User: The target is a TIGR03067 domain-containing protein from Betaproteobacteria.

Target sequence: MRIVACGLLLALVAGCATDSTAPSSSGASTSATASGPVSTAPADPALNGNWTPVLAELGGKEFKFGQDFRLEVKGDRYVVYGAPQGTDRGRLVFLGGDPKSFDVIGEEGPSKGKRYPVIYRMIGESTLEACYDLDGKSRPAAFITFEGTNLFRVIYKRR

Starting minibinder: NPLIRESAILLDAAMHAGGPDDPETKRLLEEFKEINKANTPDMDEQLRALIVRIRARLAELRAQ

This is the structural model for those sequences.
Amino acid sequence: MRIVACGLLLALVAGCATDSTAPSSSGASTSATASGPVSTAPADPALNGNWTPVLAELGGKEFKFGQDFRLEVKGDRYVVYGAPQGTDRGRLVFLGGDPKSFDVIGEEGPSKGKRYPVIYRMIGESTLEACYDLDGKSRPAAFITFEGTNLFRVIYKRR
Amino acid sequence: NPLIRESAILLDAAMHAGGPDDPETKRLLEEFKEINKANTPDMDEQLRALIVRIRARLAELRAQ
């Protein structure tokens, strides 16, 4: 299977959208600082550095990255190099918790305008496991993906 | 479905406890995936039975 690590987080979502009923007027709920991440946490320094994906699953099926794919984390900022649709840049909003979590907020490139909830954990000092909901709908409960979902699990090794 | 959620959490704990290559945990994970793919009317009953087996394996792994 040839990898199309395209755009990666963004391109992976495109295939799943069906919207046949949109009742949709969820009452105006704007009260309050809906924006504020009321439970934010400091950036996790264990994530700083450069990361190469070595294993991934999307919706229960193996996913392969391009050979040049690299995630760089510096504090609360990320950059993805080697994506076919261009360099992806943005922020990580850390939320703490168990499992530890952050949201990806895309600011430039393929993820621009997207927000993904993610859980993560360190396995030793040099292995990072993350699970994303590429639909942007809910925080993953575990580091497991299965058919019918857009859950995306990646194991990264520190470069 | 809370049984799917529970199965996934327990499978993840088992994979963490036994390491990435524990053969029994891999088999349980494959069964979980097949149950979800098949999505038959008795899926909840299948998941309850699977959860019992996952919990047993997790306990074995934690005792080692």

Expert: All structures and outcomes here are computed predictions, not measurements.

User: Do valine in place of the binder's Ile4 and tyrosine in place of Phe32 raise, lower or preserve binding?

Expert: They lower predicted binding sharply, so the starting design remains the reference. Ile4, in the first helix, and Phe32, in the second, both rest against the target's loop residue Phe146, and Phe32 also meets Ile144. The variant has no reliable placement, and neither change can be blamed alone.

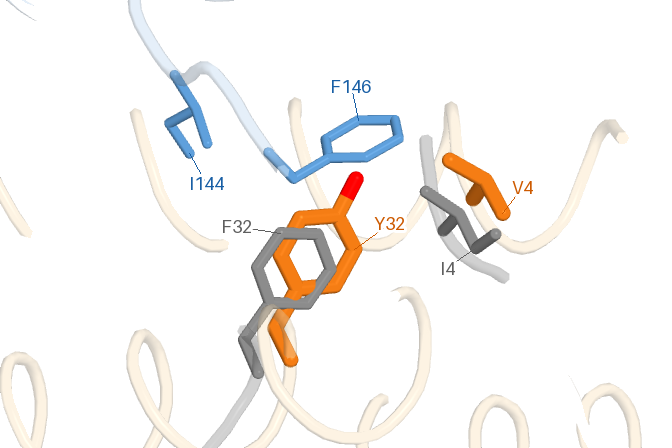
Valine replacing Ile4 and tyrosine replacing Phe32 near Ile144 and Phe146, with old side chains gray, new ones orange and target residues blue. In every panel, a dashed line is a polar contact in that particular model; only those that persist from model to model count as bonds in the text.

User: With phenylalanine in place of Ile4 and isoleucine in place of Met15, does binding go down?

Expert: Yes, it is predicted to fall. Phe4 still meets the target's Phe146, and the binder's Asn36 gains a hydrogen bond to the target's Glu147 backbone. However, Ile15 only grazes Ile144, which methionine lay against. Shorter reach may matter, though neither change is isolated.

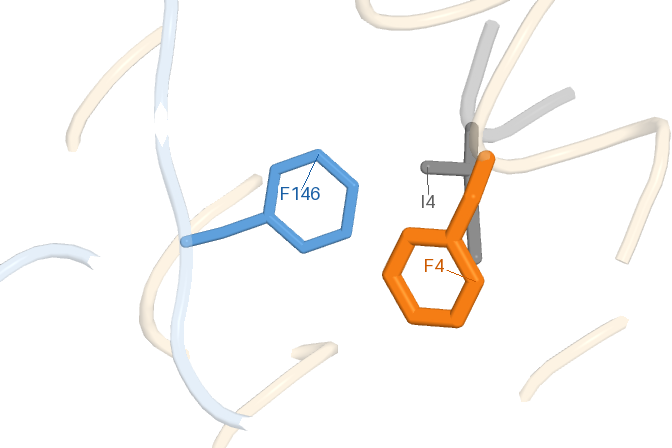
Phenylalanine replacing Ile4, beside the target's Phe146.

User: Should I prioritize serine in place of Lys33?

Expert: There is no particular reason to; predicted binding is about level, so Lys33 stays. Its salt bridge to the target's Glu57 gives way to a serine hydrogen bond with the Glu147 backbone. The binder's Lys37 gains a salt bridge to Glu147 and Asp12 a hydrogen bond to the Phe143 backbone, but Glu34 nears the like-charged Glu147 and Leu29 leaves Ile144. These shifts may cancel.

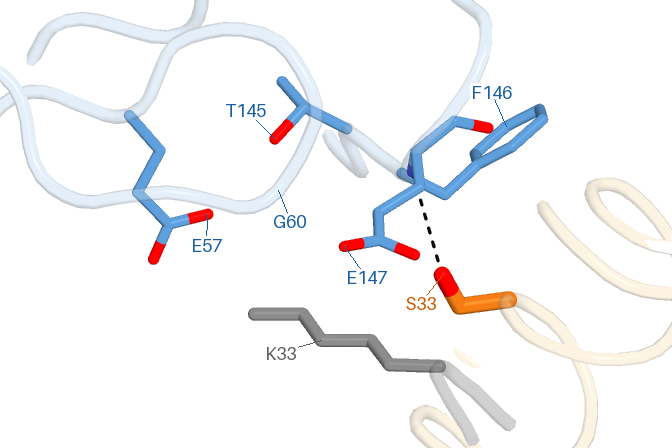
Serine replacing Lys33, with the target's Glu57, Phe146 and Glu147.

User: How does the variant with lysine in place of Arg5 and tyrosine in place of Lys37 stack up against the reference?

Expert: Behind it in predicted binding. Arg5 lies against the target's Ala141 and Lys37 against Glu147, at opposite ends of the loop. The variant's placement is uncertain, leaving the cause unclear.

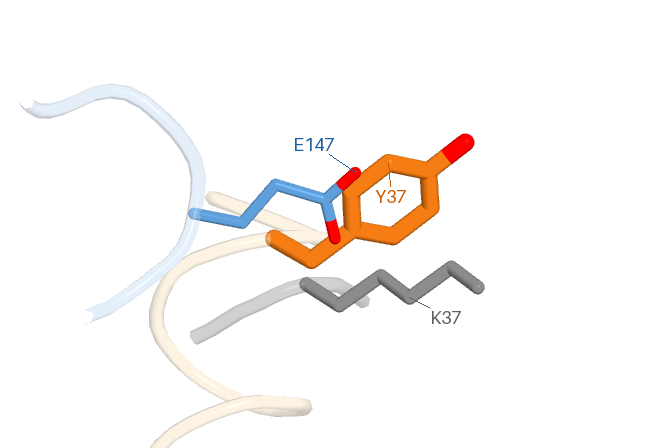
Tyrosine replacing Lys37, beside the target's Glu147.

User: Judge valine in place of His16: does binding drop?

Expert: No, predicted binding climbs greatly, and this becomes the reference. His16, in the first helix, presses against Arg121 on a target strand, whereas valine hardly reaches it. No new contact explains the gain. Perhaps the smaller side chain relieves crowding where Arg121 pairs with the binder's Asp12.

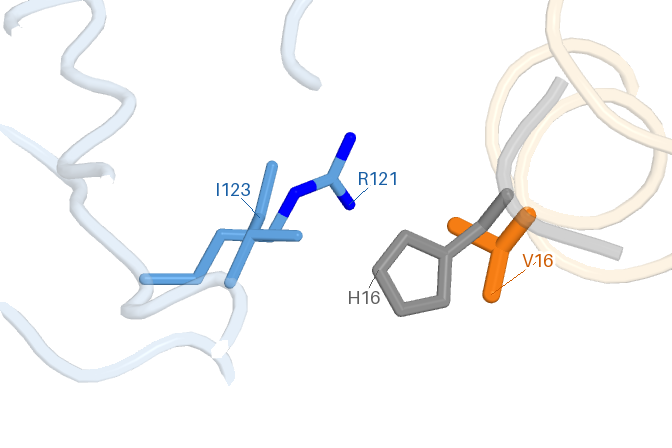
Valine replacing His16, with the target's Arg121 and Ile123.

User: What do isoleucine in place of Leu29 and tyrosine in place of Lys33 do to binding?

Expert: They lower it greatly in the prediction. In the reference, Leu29 contacts the target's Ile144 and Lys33 pairs with Glu57; the variant finds no dependable fit. Serine was tolerated at position 33, so losing that salt bridge seems an insufficient explanation.

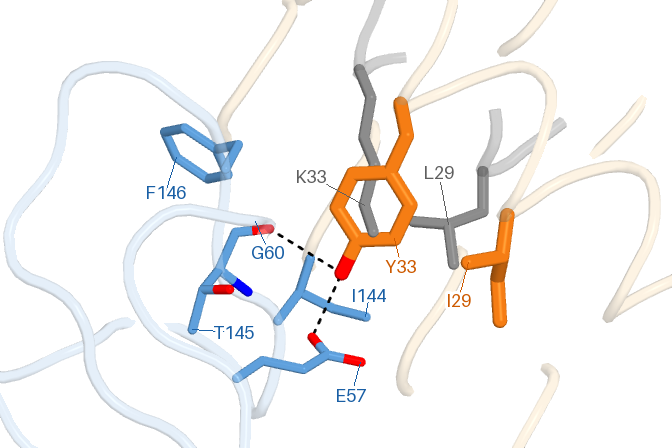
Isoleucine replacing Leu29 and tyrosine replacing Lys33, near the target's Glu57 and Ile144.

User: With aspartate in place of Phe32, does binding go down?

Expert: Yes, predicted binding falls steeply, with no trustworthy arrangement of the complex. Phe32 covers the target's Ile144 and Phe146. A short, charged side chain probably cannot cover these greasy residues and is costly to shield from water.

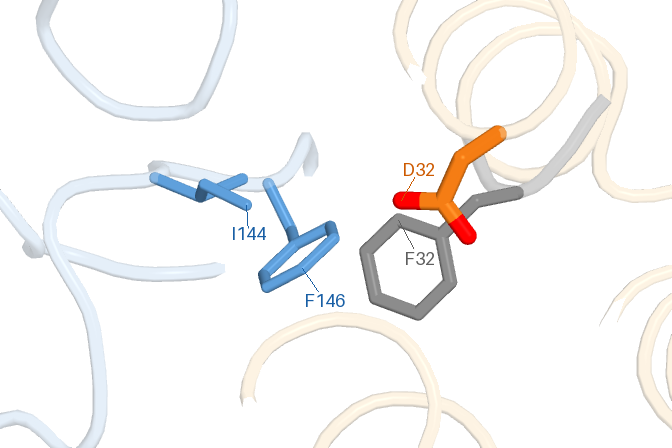
Aspartate replacing Phe32, with the target's Ile144 and Phe146.

User: Should I prioritize tryptophan in place of Leu11 with phenylalanine in place of Leu29?

Expert: No, predicted binding is far weaker. Leu11 brushes the target's Ile144 and Leu29 sits against it. Adding both rings may crowd that spot, but the variant's position is uncertain and neither change is isolated.

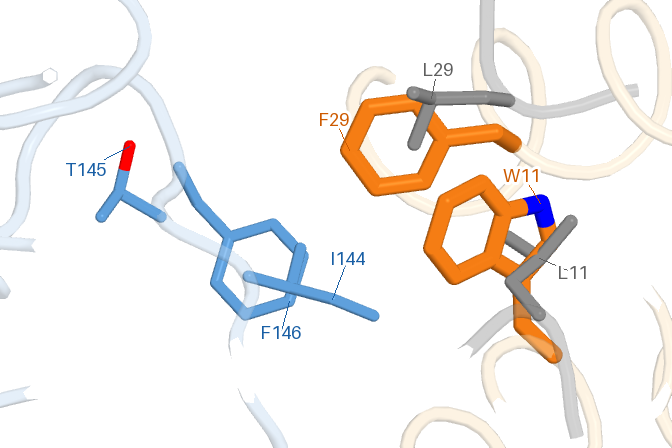
Tryptophan replacing Leu11 and phenylalanine replacing Leu29, around the target's Ile144 and Phe146.

User: How do isoleucine in place of Ala8 and glutamate in place of Asp12 compare with the reference?

Expert: Far behind it in predicted binding, with no reliable placement. In the first helix, Ala8 lightly touches the target's Ala142 and Ile144, while Asp12 forms a salt bridge with Arg121 and nestles against Ala142 and Phe143. Either larger side chain could upset that fit.

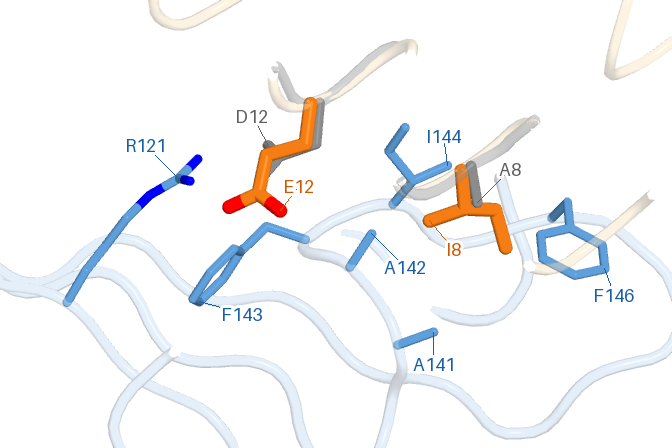
Isoleucine replacing Ala8 and glutamate replacing Asp12, overlaid on the reference pose near the target's Arg121, Ala142 and Ile144.

User: Judge glutamate in place of Asp12 alone: does binding drop?

Expert: Yes, predicted binding drops heavily, again without a dependable fit. Glutamate keeps the charge but adds a carbon, suggesting that the site beside the target's Arg121 needs aspartate's length.

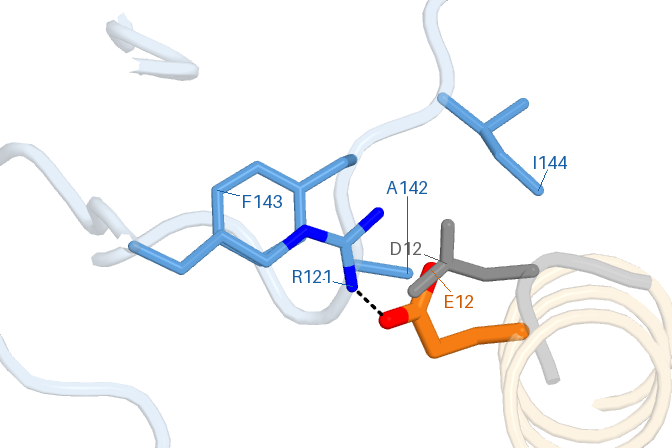
Glutamate replacing Asp12, with the target's Arg121, Ala142, Phe143 and Ile144.

User: Does asparagine in place of Asp12 raise, lower or preserve binding?

Expert: It lowers predicted binding greatly and leaves the placement uncertain. Asparagine is about aspartate's size but cannot form a salt bridge with the target's Arg121. Both charge and length appear to matter.

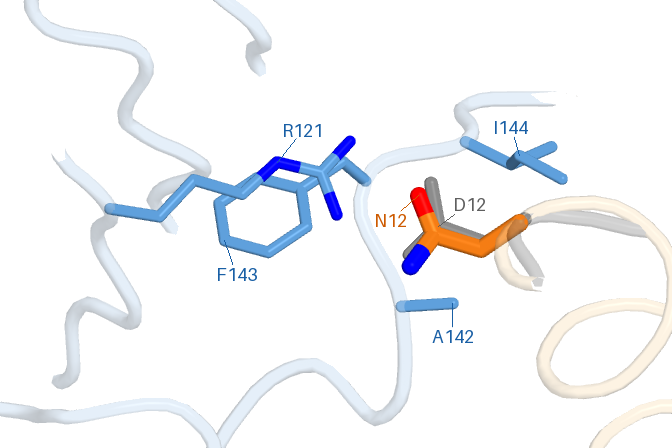
Asparagine replacing Asp12, overlaid on the reference pose near the target's Arg121 and Phe143.

User: With lysine in place of Phe32, does binding go down?

Expert: Yes, steeply in the prediction, and no convincing complex emerges. With either charge faring badly here, the target's Ile144 and Phe146 seem to need a broad nonpolar partner.

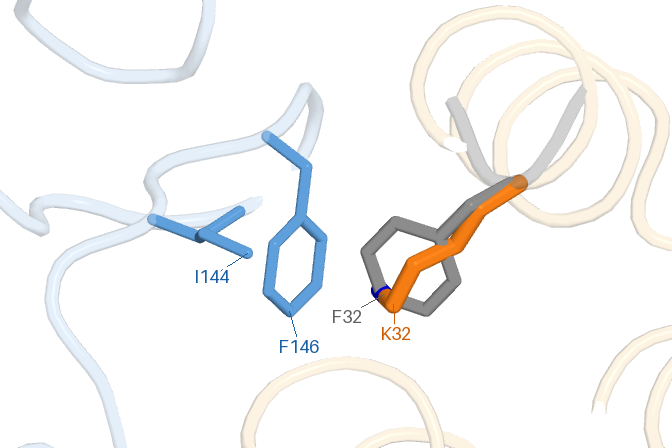
Lysine replacing Phe32, overlaid on the reference pose near the target's Ile144 and Phe146.

User: Should I prioritize phenylalanine in place of Met15?

Expert: Yes, predicted binding rises, and this becomes the reference, retaining Val16. Phenylalanine keeps methionine's contact with the target's Ile144, and the binder's Lys33 gains a hydrogen bond to the target's Gly60 backbone. The rigid ring may cover Ile144 better than a flexible chain.

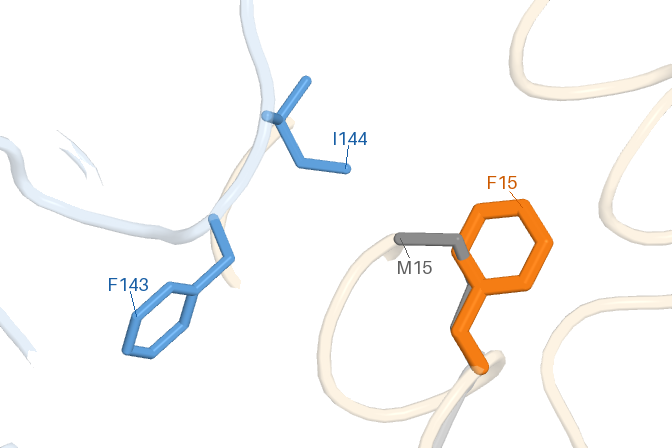
Phenylalanine replacing Met15, with the target's Phe143 and Ile144.

User: How do tyrosine in place of Leu29 and arginine in place of Ala59 stack up?

Expert: Ahead in predicted binding, and both join the reference. Tyr29 keeps leucine's contact with the target's Ile144 and adds hydrogen bonds to Glu57 and the Thr145 backbone. The binder's Leu11 also settles against Ile144, and Lys33 against Gly60. Position 59, in the third helix, makes no lasting target contact either way. Tyrosine is therefore the likelier contributor, though it is not tested alone.

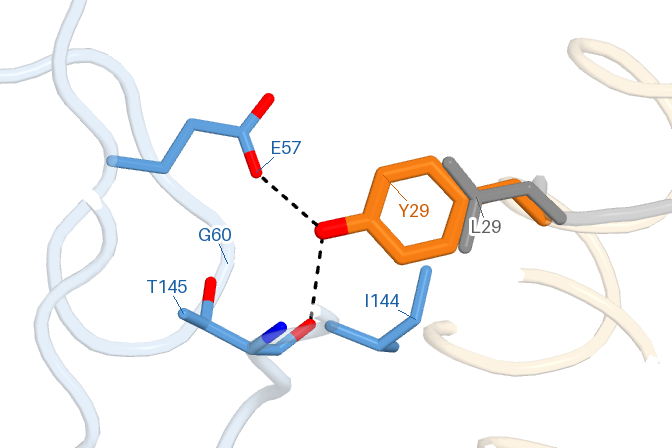
Tyrosine replacing Leu29, with the target's Glu57, Ile144 and Thr145.

User: Judge aspartate in place of Ala8: does binding drop?

Expert: Yes, predicted binding plunges, and the placement becomes unreliable. Ala8's methyl group now sits against the target's Ile144, so aspartate probably forces a charge into a tight, nonpolar space.

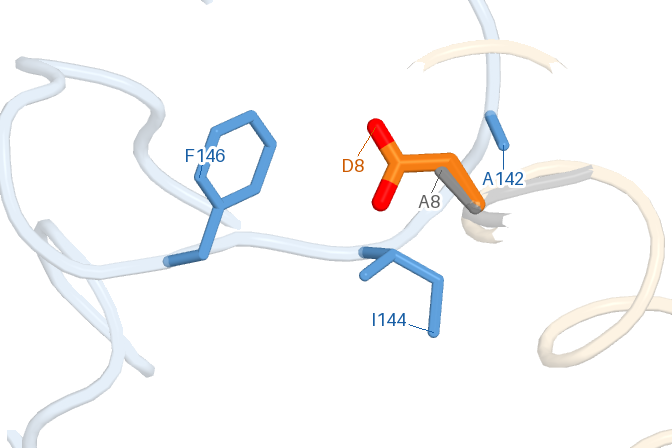
Aspartate replacing Ala8, overlaid on the reference pose near the target's Ala142, Ile144 and Phe146.

User: What does valine in place of Asp12 do to binding?

Expert: It lowers predicted binding sharply, leaving no credible fit. Valine offers the target's Arg121 neither a charge nor a hydrogen bond partner, which again points to the need for a short acid.

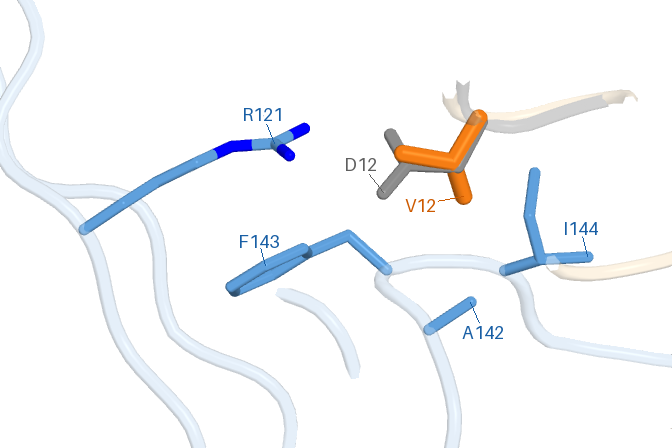
Valine replacing Asp12, overlaid on the reference pose near the target's Arg121 and Phe143.

User: With valine in place of Leu11, does binding go down?

Expert: Yes, it is predicted to fall a long way. Valine still contacts the target's Ile144, and the binder's Asp12 even gains contact with Ile144 and a hydrogen bond to the Phe143 backbone. The contacts do not explain the loss, though valine generally suits helices less well than leucine.

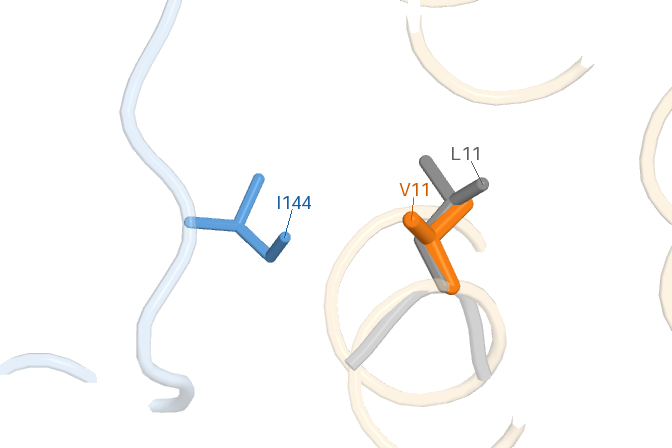
Valine replacing Leu11, beside the target's Ile144.

User: Should I prioritize lysine in place of Tyr29?

Expert: No, predicted binding is much weaker. Lysine still touches the target's Ile144 and forms a salt bridge with Glu57, but it loses the hydrogen bond to the Thr145 backbone and approaches the positively charged Arg153. The salt bridge apparently cannot offset that repulsion and the loss of tyrosine's ring and hydroxyl.

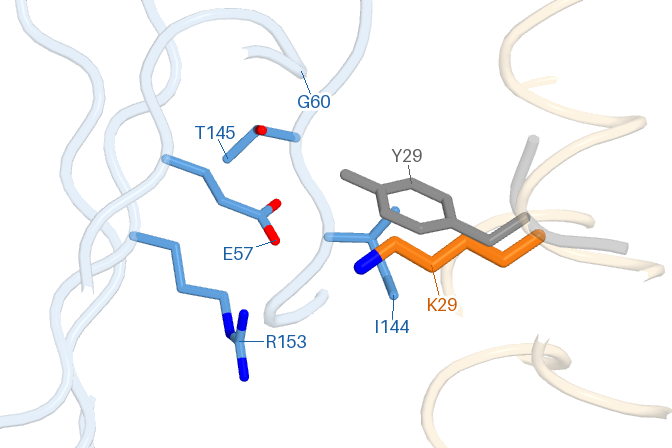
Lysine replacing Tyr29, with the target's Glu57, Ile144, Thr145 and Arg153.

User: How does leucine in place of Ile9 compare with the reference?

Expert: Behind it in predicted binding. This first-helix residue shifts its contact from the target's Ala141 to Ala142. The side chains are equal in size, so isoleucine's branching may simply fit the loop better.

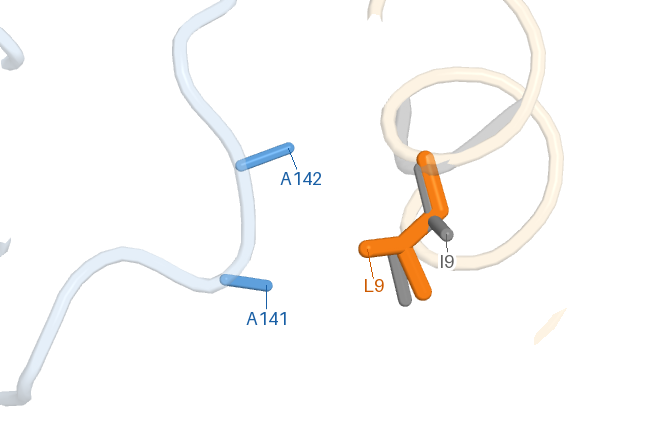
Leucine replacing Ile9, with the target's Ala141 and Ala142.

User: Which design comes out best, and what does this target want?

Expert: The best carries Phe15, Val16, Tyr29 and Arg59. Its interface is confidently modelled, and it is predicted to bind far better than the start.

Its sequence is: NPLIRESAILLDAAFVAGGPDDPETKRLYEEFKEINKANTPDMDEQLRALIVRIRARLRELRAQ

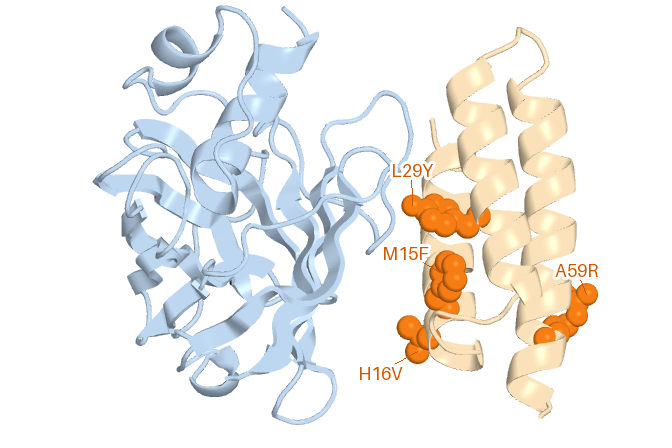
The whole final complex, with the target pale blue, the binder pale orange and side chains that differ from the start as orange spheres.

The predictions favor a binder whose first two helices grip the target's loop from Ala141 to Glu147. The target's Ile144 is the hub, surrounded by the binder's small Ala8, Leu11 and the rings of Phe15, Tyr29 and Phe32. The binder's Phe32 and Ile4 also cover the target's Phe146, while Ile9 rests on Ala141.

Among polar contacts, they favor aspartate at binder position 12 for the target's Arg121, with valine rather than histidine nearby at 16. Tyrosine at 29 combines nonpolar contact with hydrogen bonds to the target's Glu57 and Thr145 backbone. Position 33 tolerated serine in the starting design, and Arg59 has no demonstrated role.

They disfavor aspartate at 8, either charge at 32, lysine at 29, and glutamate, asparagine or valine at 12. Even mild changes, such as valine at 11 or leucine at 9, weaken predicted binding, so shape seems to matter as much as chemical class.